Side-chain replacements in a minibinder against a Pseudomonas MarR-family regulator

The target is a MarR-family DNA-binding transcriptional regulator from Pseudomonas, represented by this sequence: MNHDLTPNGTLRIPEGLNIPAQVICHATSLRRASRRICQLYDAVMAPCGLRSTQRSILMQIARHQAPTMTELATILVIDRSALAQNLKPLEREGLVSVDVDPDDKRSRLVRLTPAGIEKLLESQALWEQAQRSYETALGPELALELRTLLAQVAAADYGDDSV

The starting binder has 77 residues: MIPELAAALLNATEKEIDEILKEFVKEYRKRNGNDVEALLEIGLSLVSYMRNDPRFSEDRRKLIYRIFAKHLYDFAQ

The site is largely helical. One part includes target residues Met59 and Arg63, with Gln65 in a nearby loop, and the other runs from Leu112 to Gln129, where nonpolar Ile117 and Leu121 lie among glutamates and glutamines. The binder meets this surface with its third and fourth helices. All structures and outcomes described here come from computation, and none from experiment. Each step makes one or more replacements in the parent sequence, meaning the best binder up to that point.

Step 1 combines Leu40→Met and Glu41→Val in helix 3 with Leu72→Pro in helix 4. The original residues respectively touch target Met59, pair with target Arg63 and rest on target Ile117. The variant's predicted affinity comes out far behind that of the parent sequence, and no reliable bound arrangement emerges. Proline may disrupt helix 4, and valine cannot keep the salt bridge, but these effects cannot be separated.

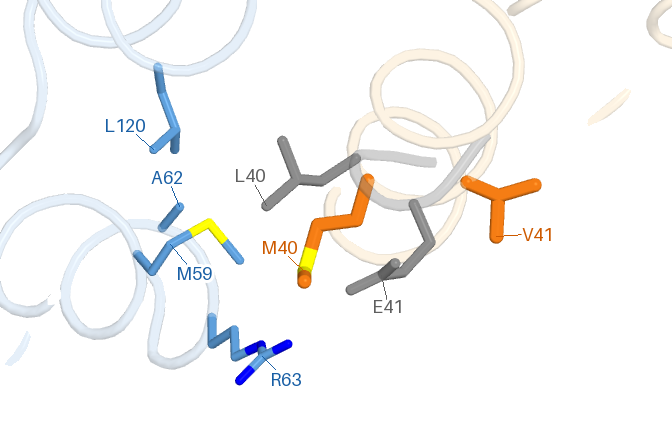
Leu40→Met and Glu41→Val, overlaid on the parent's pose, with old side chains in gray, new ones in orange, and target Met59, Ala62, Arg63 and Leu120 in blue. These views use one predicted model apiece and draw its polar contacts as dashes; a bond that most other predictions lack is treated as absent in the text.

Step 2, Leu44→Trp, alters a helix 3 residue nestled against target Met59, Leu121 and Gln124. With tryptophan in place, the target is predicted to be engaged less well than by the parent sequence. The binder's placement becomes uncertain, perhaps because the rigid indole is too large for the space leucine fills.

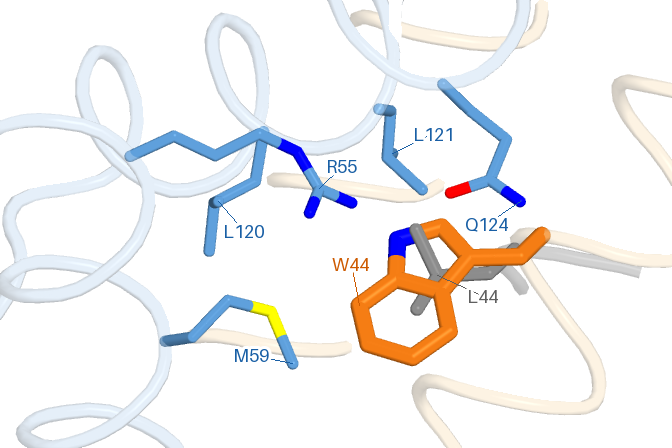
Leu44→Trp with target Arg55, Met59, Leu120, Leu121 and Gln124.

Step 3 changes the same leucine by Leu44→Pro. The predicted effect on binding is strongly unfavorable, and the complex cannot be modelled with confidence. Proline lacks both leucine's reach and the backbone amide hydrogen a helix needs, so it probably damages packing and helix together.

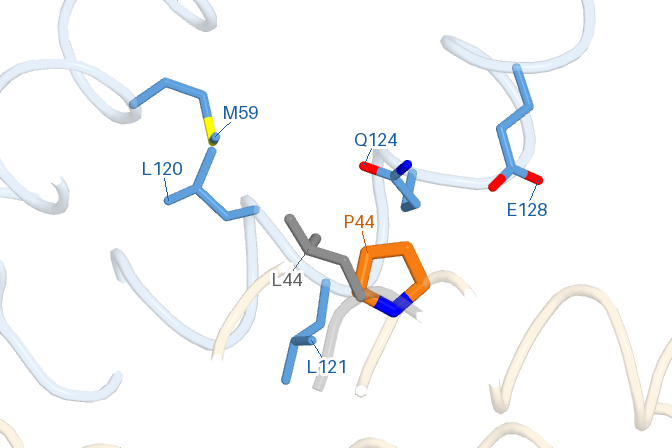
Leu44→Pro with target Met59, Leu120, Leu121, Gln124 and Glu128.

Step 4 makes Val36→Asn, Tyr65→Arg and Leu72→Ile, at binder positions that touch target Gln65, Glu122 and Ile117, respectively. Computed affinity falls behind that of the parent sequence. There is no dependable structure to inspect. Asparagine and isoleucine are not ideal helix formers, but no single replacement can be blamed.

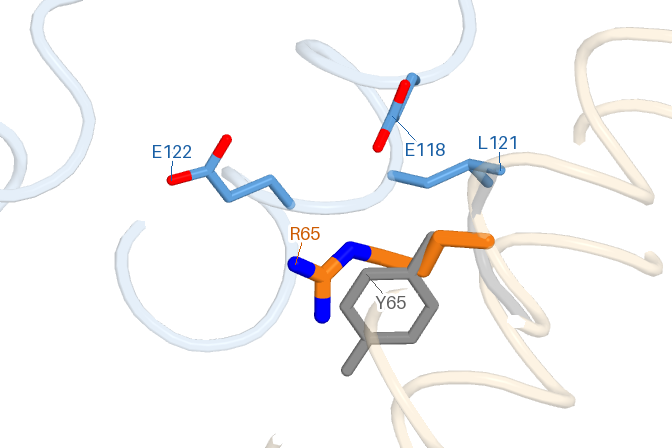
Tyr65→Arg with target Glu118, Leu121 and Glu122.

Step 5 is Gly43→Val, at a helix 3 position that only grazes target Leu121. With valine in place, the target is engaged far better in the prediction, and the variant becomes the parent sequence. Val43 now presses against Leu121, while binder Leu44 and Phe68 lose their contacts with it. The added nonpolar surface may fill a gap, and removing glycine may steady the helix in this background.

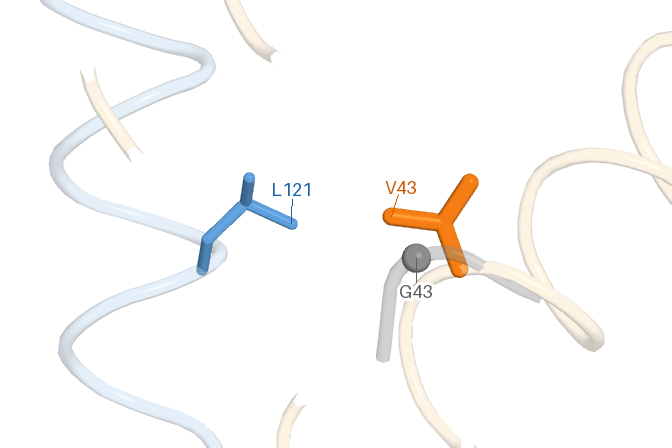
Gly43→Val with target Leu121.

Step 6, Val47→Ala, shortens a side chain one turn along that touches target Leu121 and Gln124. The predicted effect on binding is essentially null, so valine stays. Ala47 reaches Leu121 but not Gln124; binder Leu44 regains target Leu121, and binder Leu40 leaves target Met59. These gains and losses may offset one another.

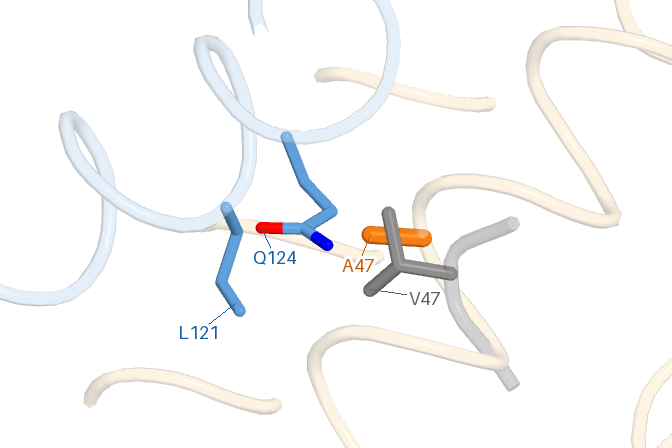
Val47→Ala with target Leu121 and Gln124.

Step 7 makes Arg51→Tyr in helix 3, where the arginine lies against target Ala125. Predicted affinity comes out ahead of the parent sequence, and Tyr51 is carried forward. The tyrosine keeps the Ala125 contact and adds a hydrogen bond to target Gln129. A ring that covers the small alanine while presenting a hydroxyl to a polar neighbor plausibly suits this end of the site.

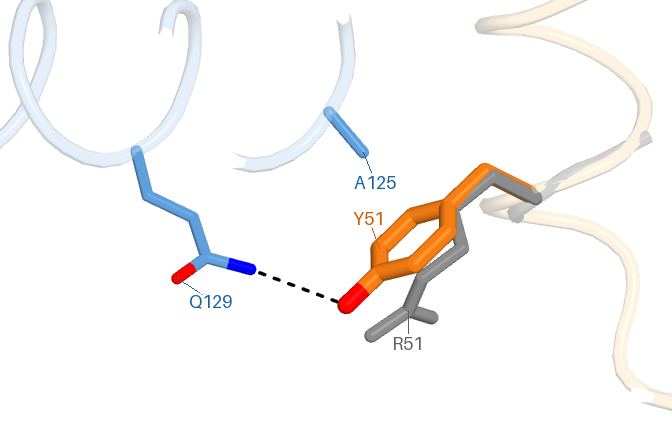
Arg51→Tyr with target Ala125 and Gln129.

Step 8 combines Glu37→Asp, Leu72→Phe and Tyr73→Leu. Binder Glu37 forms a salt bridge with target Arg63, Leu72 touches target Ile117, and Tyr73 covers target Thr113, Pro114 and Ile117. With these replacements, predicted engagement is worse than with the parent sequence. Yet those contacts all persist, while Leu73 adds target Leu112 and binder Ala69 adds target Pro114. The contacts do not explain the decline.

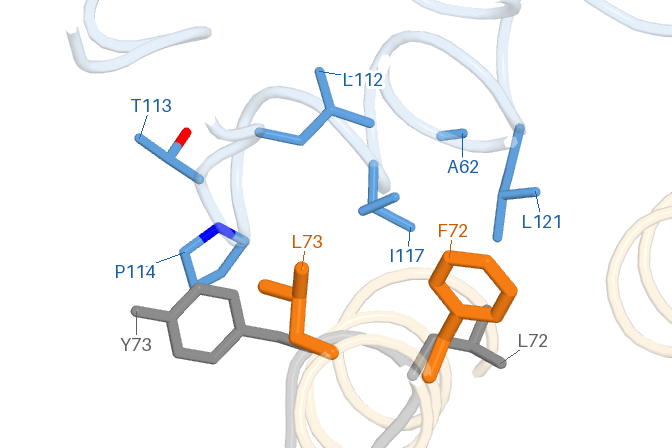
Tyr73→Leu and Leu72→Phe with target residues including Leu112, Thr113, Pro114 and Ile117.

Step 9 makes Val43→Leu, Leu44→Arg and Tyr51→Phe. In the parent sequence, Val43 touches target Leu121, Leu44 meets target Met59 and Gln124, and Tyr51 meets target Ala125 and Gln129. The predicted effect on binding is strongly unfavorable. Leu43 finds no stable contact, and Phe51 keeps Ala125 but loses the hydrogen bond, although binder Phe68 regains Leu121. Arg44 retains its packing and hydrogen-bonds to Gln124, but brings positive charge close to target Arg55 and Arg63. Repulsion is a likely contributor, though it is not tested alone.

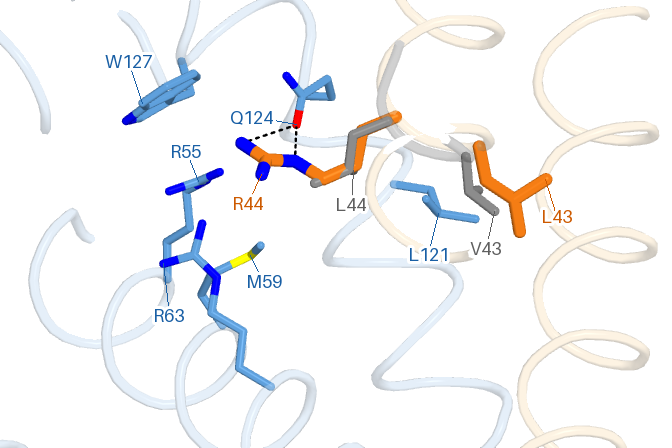
Leu44→Arg and Val43→Leu with target residues including Arg55, Met59, Arg63, Leu121 and Gln124.

Step 10 combines Val43→Gly, Val47→Ala and Tyr65→Arg. Each old residue touches target Leu121, with Val47 also meeting target Gln124 and Tyr65 target Glu122. Predicted affinity comes out ahead, and all three replacements enter the parent sequence. Gly43 only brushes Leu121, Ala47 keeps Leu121 alone, and Arg65 preserves the tyrosine's contacts. Elsewhere, binder Leu44 returns to Leu121, Ser48 gains target Ala125, and Arg66 forms a salt bridge with target Glu118. Since Val43 helps greatly in step 5 and Ala47 is neutral in step 6, their value appears to depend on their surroundings. Small residues at both positions may let the helix settle differently against the target.

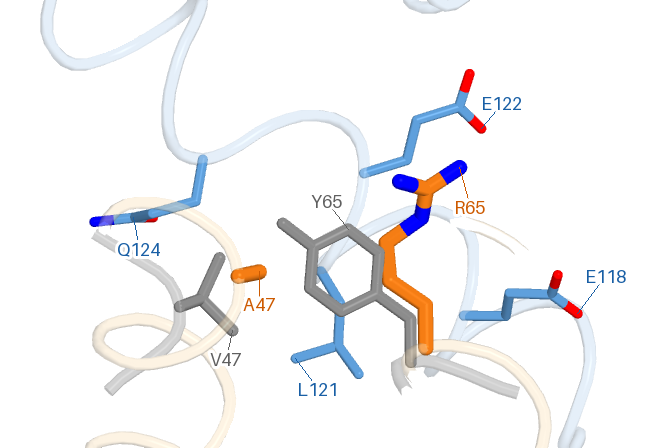
Tyr65→Arg and Val47→Ala with target Glu118, Leu121, Glu122 and Gln124.

Step 11, Lys62→Arg, concerns a helix 4 residue in marginal contact with target Glu118. With arginine in place, the target is predicted to be engaged about as well as before, and lysine is retained. Arginine also scarcely reaches Glu118, suggesting that the position is too peripheral for this conservative exchange to matter.

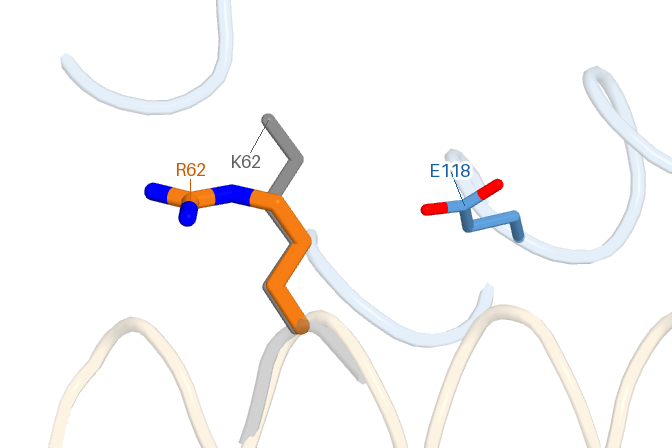
Lys62→Arg with target Glu118.

Step 12 makes Ala47→Lys, Ser48→Leu and Lys62→Leu. Ala47 sits on target Leu121, Ser48 touches target Ala125 and hydrogen-bonds to target Glu128, and Lys62 skims target Glu118. The computed effect on binding is strongly unfavorable, and no trustworthy placement is found. Longer side chains at 47 and 48 may crowd the interface, and leucine cannot supply serine's hydrogen bond, but the share of each replacement is unknown.

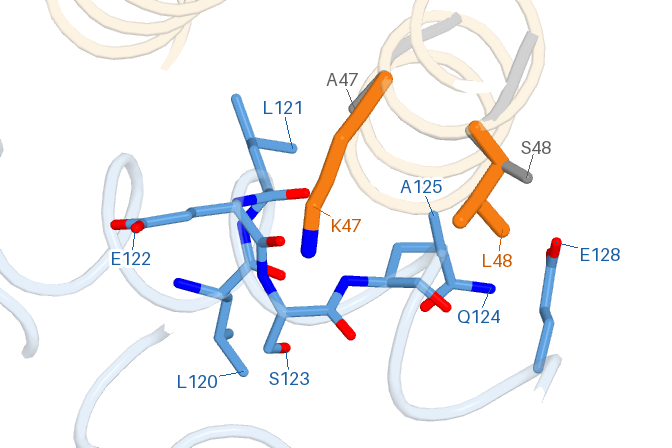
Ser48→Leu and Ala47→Lys, overlaid on the parent's pose, with target residues including Leu121, Gln124, Ala125 and Glu128.

Step 13, Tyr73→Trp, enlarges the ring lying across target Thr113, Pro114 and Ile117. Predicted affinity comes out about even with the parent sequence, which keeps tyrosine. Tryptophan covers the same residues and adds a hydrogen bond to the backbone of target Leu112. That bond may do little more than replace one to water.

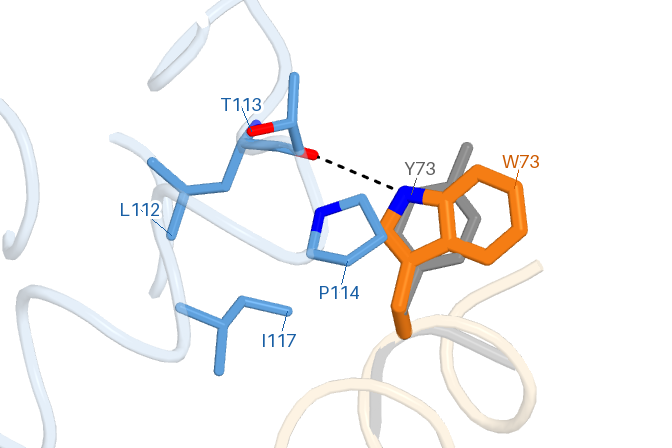
Tyr73→Trp with target Leu112, Thr113, Pro114 and Ile117.

Step 14 is Leu44→Tyr, where leucine touches target Met59, Leu121 and Gln124. With tyrosine in place, modelled engagement is worse than with the parent sequence. The ring keeps these contacts and reaches target Leu120, but binder Glu37 loses its packing against target Arg63, and binder Ser48 leaves target Ala125. As with tryptophan, excess bulk is a likely cause, here apparently displacing neighboring contacts.

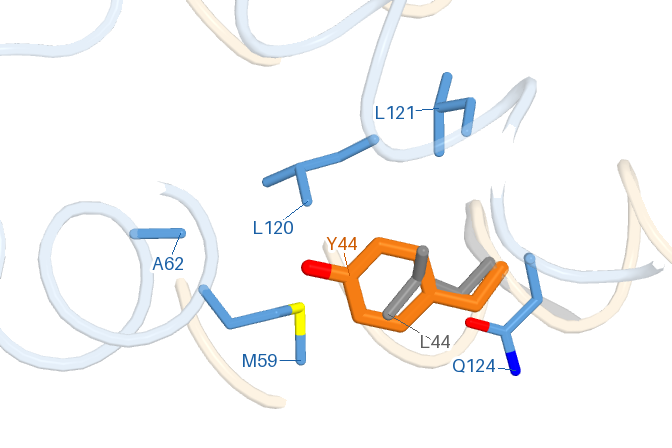
Leu44→Tyr with target Met59, Ala62, Leu120, Leu121 and Gln124.

Step 15, Val36→Met, changes the helix 3 residue resting on target Gln65. The predicted effect on binding is close to null, and valine stays. Methionine keeps that contact, while binder Leu72 gains target Leu121 and binder Phe68 loses it. A position facing a loop at the rim probably has room for either side chain.

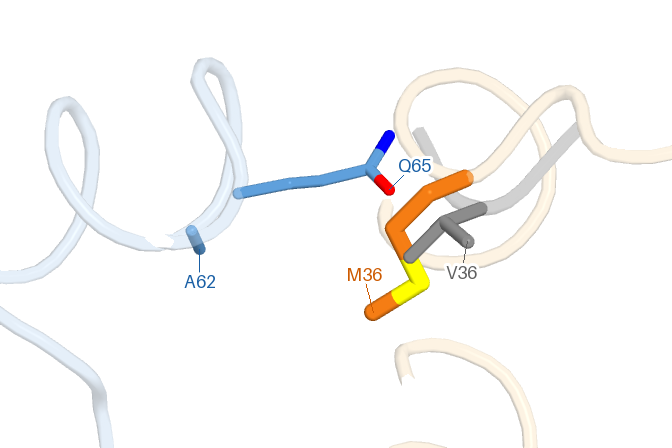
Val36→Met with target Ala62 and Gln65.

Step 16 makes Arg65→Tyr in the binder, where arginine lies along target Leu121 and Glu122. Computed affinity comes out about level with the parent sequence, so arginine remains. Tyrosine makes the same contacts, though binder Ser48 loses target Ala125 and binder Arg66 loses its salt bridge to target Glu118. This suggests that the gain in step 10 owes more to positions 43 and 47 together than to Arg65.

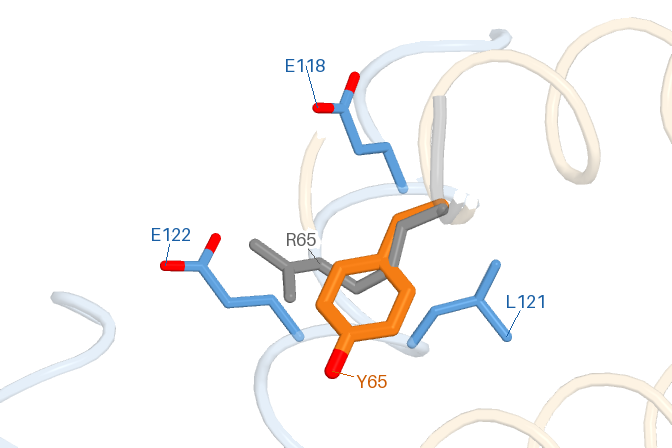
Arg65→Tyr with target Glu118, Leu121 and Glu122.

The best design overall is that of step 10. It differs from the start by Val47→Ala, Arg51→Tyr and Tyr65→Arg, has a confidently modelled interface, and is predicted to bind far better. Its sequence is: MIPELAAALLNATEKEIDEILKEFVKEYRKRNGNDVEALLEIGLSLASYMYNDPRFSEDRRKLIRRIFAKHLYDFAQ

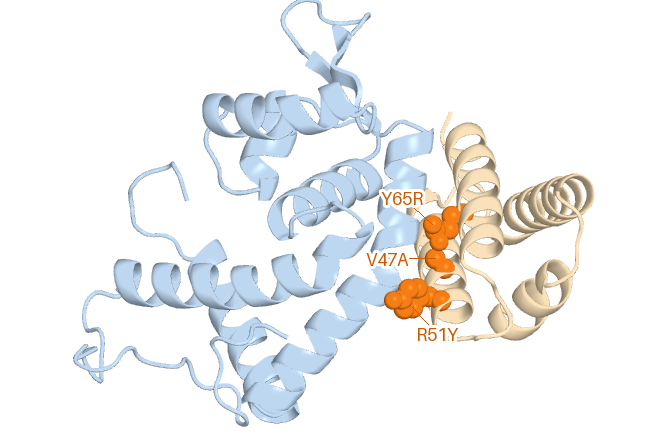
The whole final complex, with the target in pale blue, the binder in pale orange, and side chains that differ from the start as orange spheres.

The predictions favor a closely fitted nonpolar center over target Met59, Ile117 and Leu121, supplied by binder Leu44, Ala47, Phe68, Ala69 and Leu72. Leucine outperforms every alternative tried at 44. Binder positions 43 and 47 are best chosen together: valine at 43 helps alongside Val47, but the best design pairs glycine with alanine. Tyrosine is favored at 51, over target Ala125, although its hydrogen bond to target Gln129 is absent from the final model. Either tyrosine or tryptophan serves at 73, over target Thr113, Pro114 and Ile117.

Around this center, the favored design pairs binder Glu37 with target Arg63, binder Ser48 with target Glu128, and binder Arg66 with target Glu118, while binder positions 36, 62 and 65 tolerate the single replacements tried. The predictions disfavor large rings or proline at binder position 44. On the weaker evidence of combined replacements, they also argue against positive charge at 44, proline at 72, and long side chains at 47 and 48.